The binder covers a face of the molybdopterin synthase sulfur carrier subunit from Nitrososphaerota where several strands and their neighboring loops lead to a glycine-rich tail. Nonpolar side chains lie there among charged ones. The binder, a 72-residue helical miniprotein, meets this surface with its first two helices. All structures and verdicts here come from computed predictions of the interface, not from measurements of binding.

The target sequence: MKVTVKAFATLRNVFNGRAIVELNLPEGASLEDLIKRLEERFGFEIRSPKSGELDPTIKILINGREAIYLDGLKTRLKDGDVIAFIPPVGGG

The starting binder: PLTEEERQVAEIILEILEDDGDREEVETVFEIFARQNADNPRLVRFTRFLKRVFKTGGPETLKRALKRMLSQ

The two are predicted to dock like this:
Amino acid sequence: MKVTVKAFATLRNVFNGRAIVELNLPEGASLEDLIKRLEERFGFEIRSPKSGELDPTIKILINGREAIYLDGLKTRLKDGDVIAFIPPVGGG
Amino acid sequence: PLTEEERQVAEIILEILEDDGDREEVETVFEIFARQNADNPRLVRFTRFLKRVFKTGGPETLKRALKRMLSQ
């Protein structure tokens, strides 16, 4: 299956300056599988090295909906899904 | 002039819109930024302003406004 990944602002540097990347994944792949592929291929680091859990300051949208309101990292992806990584704003 | 946080918001929204931004995606991002910065009233007001421009003038109007703001 093929998915579209978008990265914005400072996260885009990981994709060699590209805002949008298409990736092929096995059927039934999860968001976690996508993140592992991005880490391997691009050095994209969004998980806590301590726990392996999703960095809470980076928000992930699947087709415009936050993954945290779906199944988080276990959310299963479908052919044609659009995954957006939204960096934190502010920080006080 | 924009604060650094306001510039960050403007840049991200503009990138989404230039990518033929899904209305749902843009709306969700406005909600995320407001939630993340609830203790920064200036940034929340800025985010609401952009959302109002988007709702009244559509994506093209908001894109033009953002480009002008960021070029300053």

Each round makes its swaps in the parent, the best binder up to that point, and is judged against it.

What does E15F+N37K do to the starting design? Binder E15 lies against target F8 and R12, forms a salt bridge with R12 and hydrogen-bonds to the backbone of A9. Binder N37 hydrogen-bonds to the backbone of target V89. The pair is computed to be unfavorable and is dropped. K37 keeps its backbone bond, but F15 only rests against target F8 and A19. A nonpolar ring cannot replace the carboxylate's polar links, which may explain the loss.

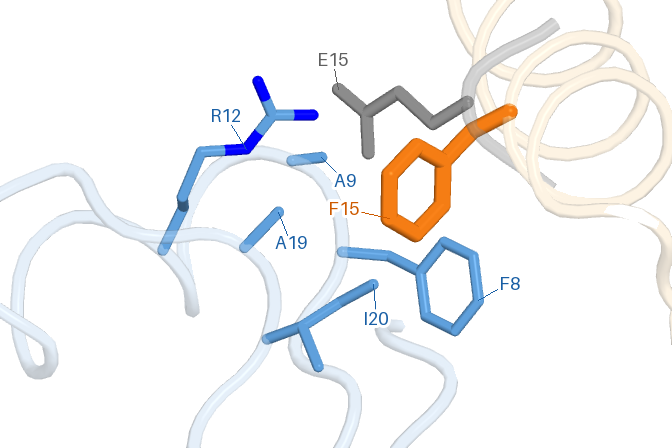
E15F near target F8, A9, R12, A19 and I20, with the old side chain in gray, the new one in orange and target residues in blue. These views use one predicted model apiece and draw its polar contacts as dashes; the text counts only contacts that most of the models share.

How about E15D+F33M? Binder E15 again holds target R12 and A9, while F33 sits against target I86 and V89. The computed result is essentially neutral, so the parent stays. D15 preserves both the salt bridge and the backbone bond, suggesting that a shorter acid can serve. M33 touches V89 but no longer I86.

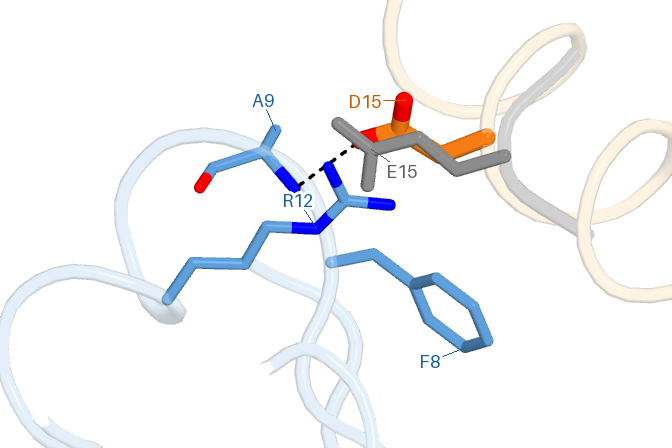
E15D with target F8, A9 and R12.

Where does D19S+Q36E lead? Binder D19 leans on target I20, and Q36 only grazes target T57, K59, P88 and V89. This combination is computed to be favorable and becomes the parent. S19 hydrogen-bonds to target K6, and E36 forms a salt bridge with target K59, although binder N37 loses its bond to V89. Giving each lysine a polar partner plausibly helps, but the two contributions cannot be separated.

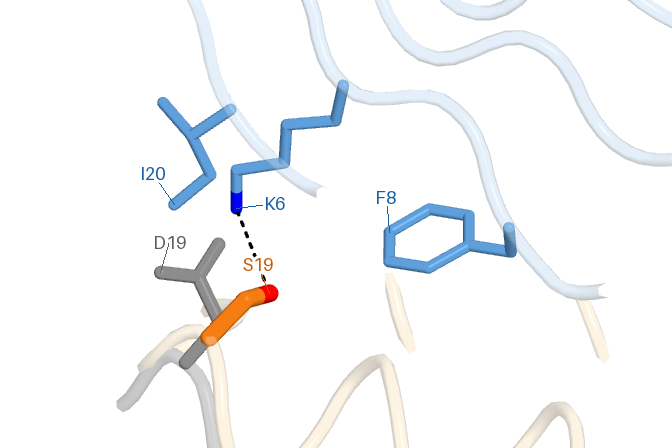
D19S among target K6, F8 and I20.

What follows from I16E+E36F? Binder I16 makes nonpolar contact with target F8, and E36 pairs with target K59. The change is computed to be strongly unfavorable, and the parent is kept. No reliable placement of the binder emerges, so new contacts cannot be read. Putting a charge beside an aromatic ring and removing a lysine's partner could each be costly.

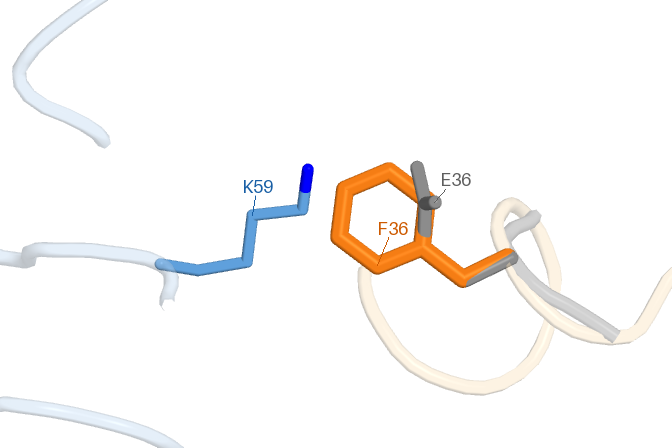
E36F beside target K59, with the variant overlaid on the parent's pose.

And G21A+E24L? Binder G21, in the loop between the first two helices, brushes target K6, while E24 rests on target G64. Together the swaps are computed to be favorable, and both carry forward. A21 and L24 keep much the same contacts, while binder S19 gains contact with target F8 and E15 loses it. Leucine may cover the glycine better than a charged group does, and alanine may steady the loop, but the contacts do not settle it.

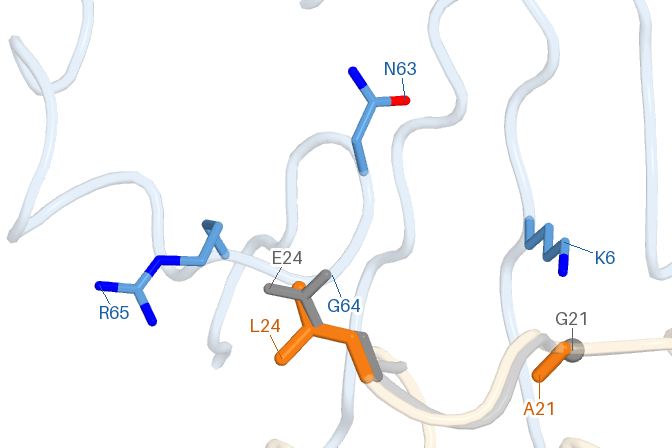
E24L and G21A near target K6, N63, G64 and R65.

What comes of E15P+A21D? Binder E15 bonds to target A9 and R12, and A21 just reaches target K6. The pair is discarded, as it is computed to be heavily unfavorable. P15 touches F8 but makes neither polar link. D21 gains a salt bridge with K6, while binder S19 loses its hold on K6 and F8. Losing the acid at 15 probably matters, and proline may also distort the helix.

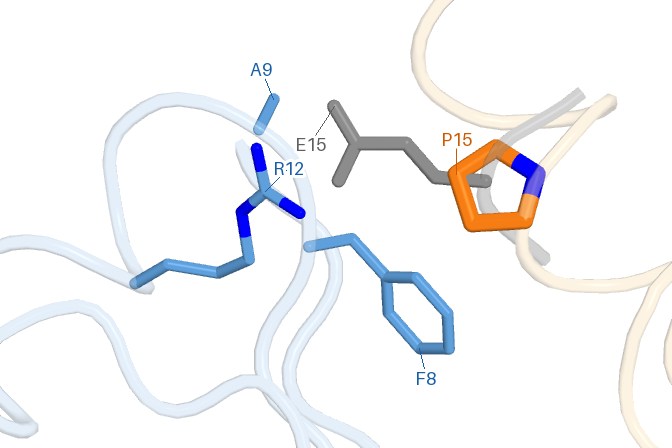
E15P with target F8, A9 and R12.

How does I16V+D20G fare? Binder I16 sits against target F8, and the loop residue D20 has only slight contact with target K6. The outcome is computed to be favorable, making this the new parent. V16 still meets F8, and G20 remains peripheral. Binder E15 regains F8, and E5 now touches target V89. A smaller nonpolar side chain and a more flexible turn may let the first helix settle closer, though neither swap is tested alone.

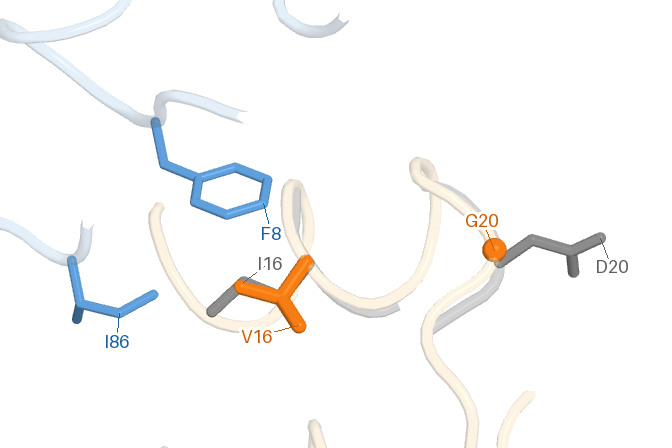
I16V beside target F8 and I86.

What is the effect of E31N+K67E? Neither binder E31, in the second helix, nor K67, in the fourth, touches the target consistently. The swaps are computed to be about neutral and are not adopted. Both new residues also stay clear of the target, which likely explains the tolerance. Binder R35 gains a hydrogen bond to target Y69 without an evident benefit.

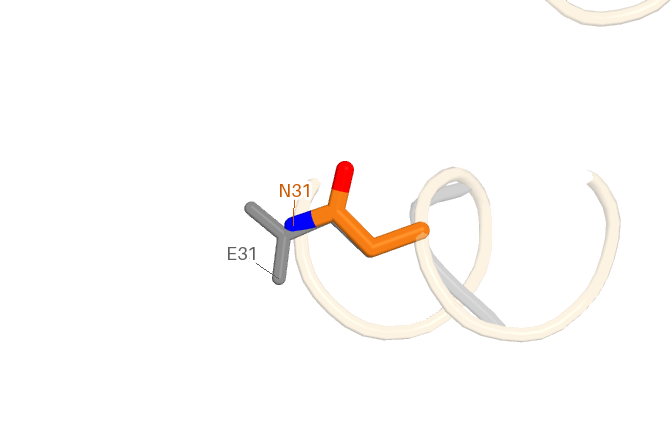
E31N, with no target residue near enough to be drawn.

What happens with R35H+L43Y? Binder R35 forms a salt bridge with target E66 while lying near the like-charged K59. L43, in the third helix, skims target V89. This round is computed to be very unfavorable, and the parent stands. Y43 remains marginal, and H35 has no lasting target contact. Binder E36 also leaves K59 and bonds to the backbone of V89. The shorter, mostly uncharged histidine seems unable to sustain this cluster of charges.

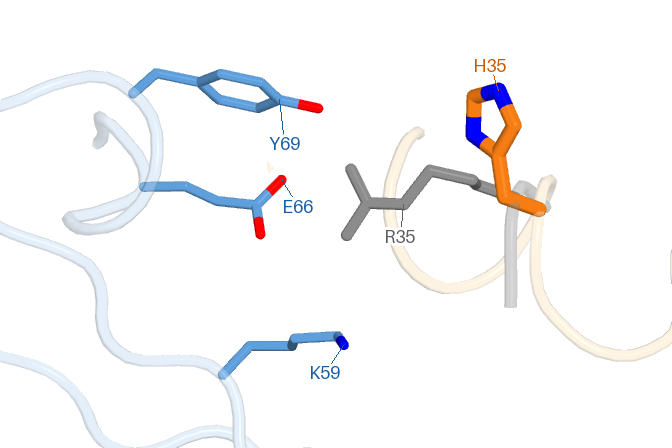
R35H near target K59, E66 and Y69.

How does the interface respond to A21R+E36R? Binder A21 is at the fringe of target K6, and E36 is bridged to target K59. The response is computed to be sharply unfavorable, so neither swap is kept. R21 finds no stable partner, while R36 puts a positive charge next to K59. Turning attraction into repulsion is a likely cause, though the loop swap may contribute.

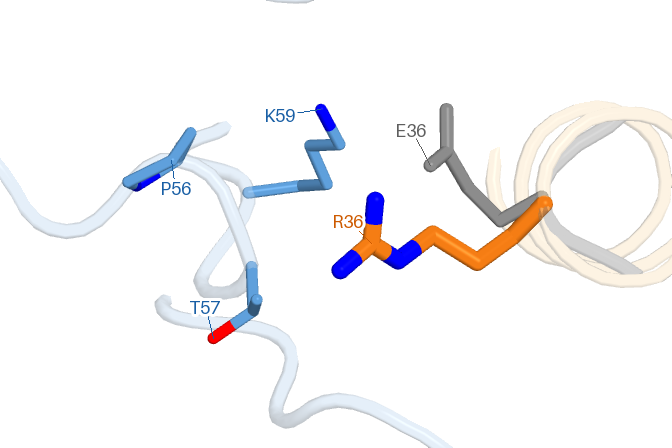
E36R near target P56, T57 and K59.

What about E25R+F33N? Binder E25 pairs with target K6 and touches G64, while F33 covers target I86 and V89. These swaps are computed to be highly unfavorable and are set aside. The prediction gives no trustworthy arrangement of the complex. Arginine would presumably repel K6, and the small, polar asparagine would cover the nonpolar patch poorly. Either could be responsible.

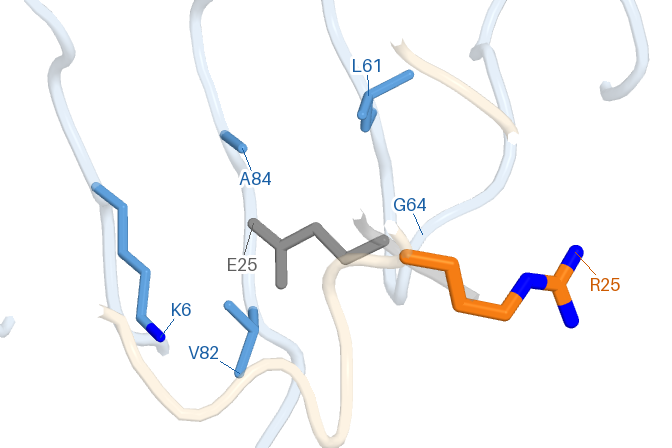
E25R with target K6, L61, G64, V82 and A84.

What does E5A+R35E bring? Binder E5 lies against target V89, and R35 is the partner of target E66. The parent remains, since the pair is computed to be unfavorable. A5 only grazes target G90, and E35 sets an acid beside E66. Binder E36 also loses its bridge to K59, and I12 slips off target P87. Repulsion at 35 probably unsettles the neighboring contacts.

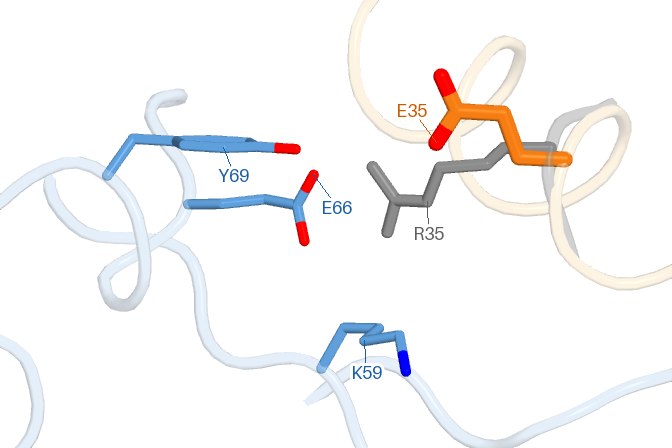
R35E near target K59, E66 and Y69.

And A21Y+R35E? Binder A21 lightly touches target K6, and R35 bridges to target E66. This version is computed to be strongly unfavorable and goes no further. E35 again faces a like charge, and Y21 gains no real contact. Binder E5, E25 and E36 loosen from target V89, G64 and K59, respectively. The steeper drop than with E5A+R35E hints that a bulky ring suits the loop poorly.

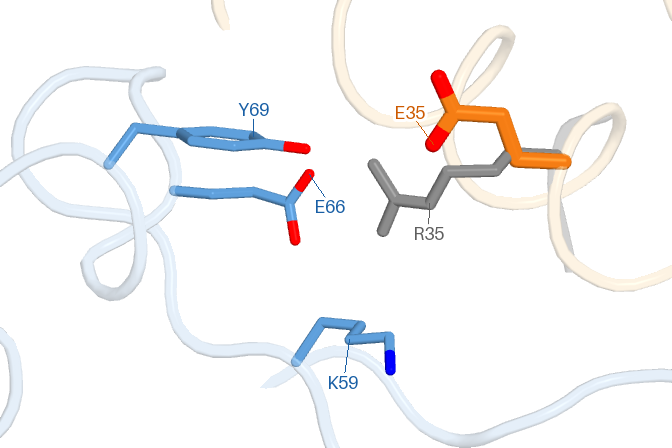
R35E beside target K59, E66 and Y69, here in the variant carrying A21Y.

How does A21G+N37H turn out? Binder A21 and N37 make only glancing contact with target K6 and V89, respectively. Computed to be unfavorable, the pair is left behind. H37 settles against V89 and G21 stays peripheral, while binder I12 loses target A9. Giving up alanine might loosen the loop, but the contacts offer no clear explanation.

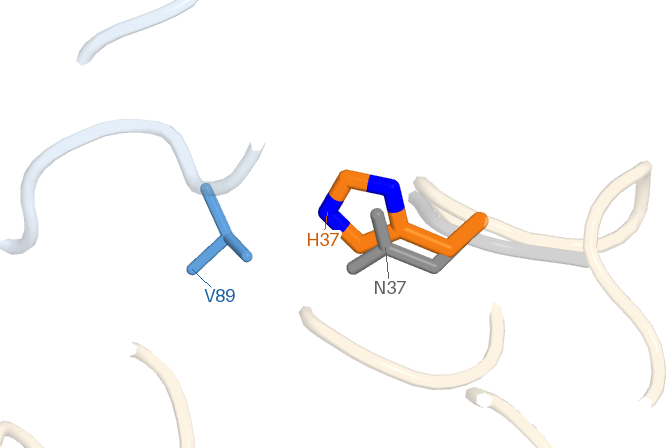
N37H beside target V89.

What changes with E5I+L24Y? Binder E5 touches target V89, and L24 covers target G64. The exchange is computed to be unfavorable, leaving the parent in place. I5 reaches both V89 and G90, but Y24 scarcely meets G64. The rigid ring may fit that loop less well than leucine, outweighing any gain at the tail.

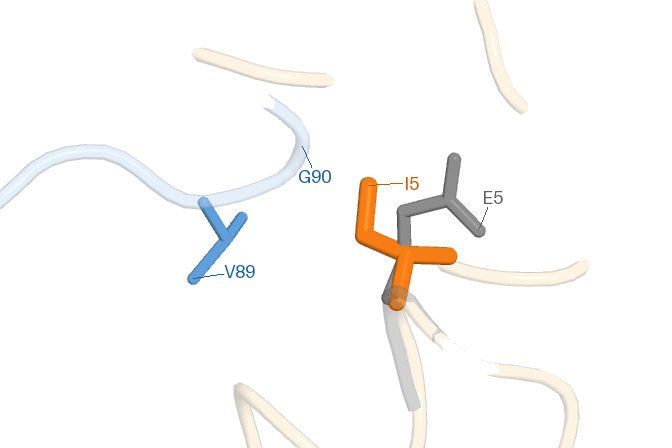
E5I with target V89 and G90.

Where does E15Q+I32Y leave the design? Binder E15 contacts target F8, A9 and R12, while I32 lies against target K59 and E66. The result is computed to be severely unfavorable, and the parent holds. Q15 keeps F8 and the backbone bond to A9 but, being uncharged, loses the bridge to R12. Y32 touches K59 and I86, and binder E36 loses its bridge to K59. Both the missing charge and crowding by tyrosine are plausible causes.

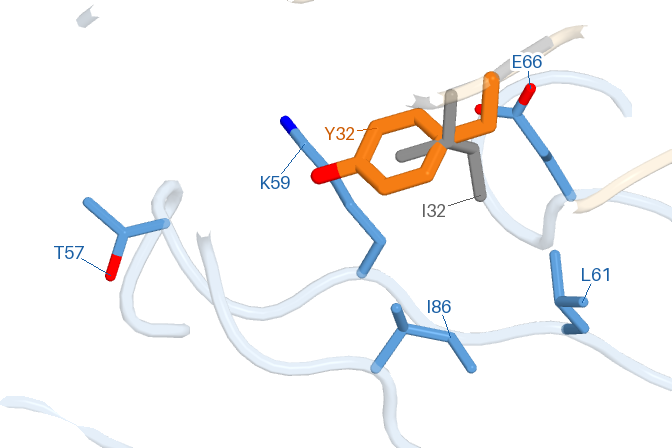
I32Y among target T57, K59, L61, E66 and I86.

What results from Q8E+A21D? Binder Q8 rests on target V89 and hydrogen-bonds to the backbone of G90, while A21 brushes target K6. The swaps are computed to be unfavorable and are not retained. E8 keeps the bond but leaves V89, and D21 has no consistent partner. Binder E5 and E25 also lose target V89 and G64, respectively. The added charges apparently bring nothing to offset this looser fit.

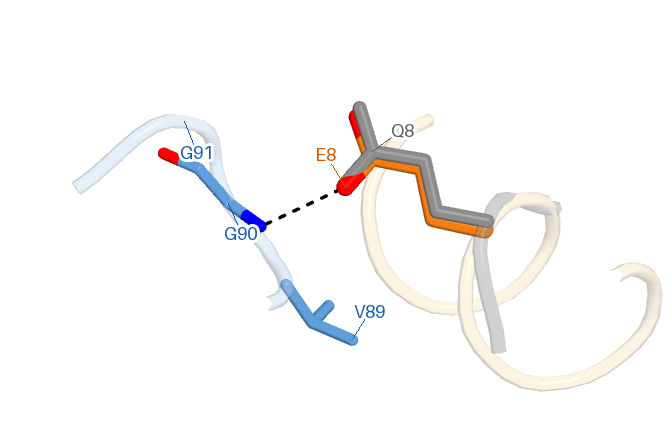
Q8E near target V89, G90 and G91.

The best design overall is therefore the parent formed by I16V+D20G, which also carries D19S+Q36E and G21A+E24L. Its interface is predicted with confidence and is computed to be far more favorable than that of the start.

The final binder: PLTEEERQVAEIILEVLESGADRLEVETVFEIFARENADNPRLVRFTRFLKRVFKTGGPETLKRALKRMLSQ

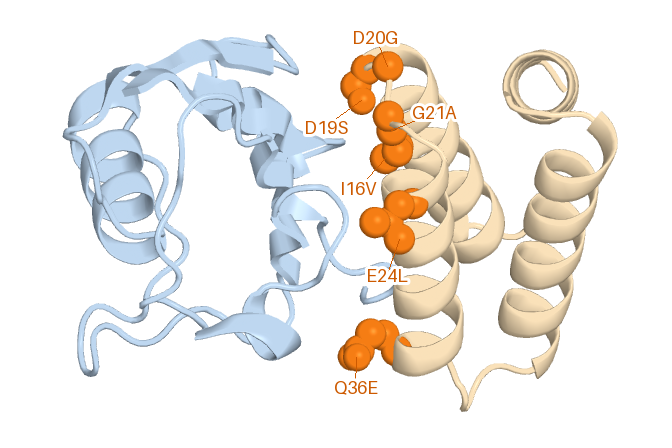
The whole final complex, with the target in pale blue, the binder in pale orange and side chains that differ from the start as orange spheres.

So what does this target want from a binder? Because swaps come in pairs, preferences at single positions are inferred. The predictions favor complementary charges: an acid at binder 15 for target R12, glutamates at 25 and 36 for target K6 and K59, and arginine at 35 for target E66. Binder S19 offers K6 a small hydrogen-bonding partner, while Q8, E15 and T28 bond to the target backbone at G90, A9 and G64.

Between these links, the predictions favor nonpolar cover. Binder V9 meets target V89, I12 meets A9 and P87, V16 meets F8, L24 meets G64, and V29 meets I86. Binder I32 lies along target K59 and E66, and position 33 covers V89 with phenylalanine or, apparently, methionine. The binder's loop does best with small residues, G20 and A21.

The predictions argue against removing or reversing the paired charges, putting a charge at 16 or a polar residue at 33, placing tyrosine at 24 or 32, and adding bulk or charge at 21.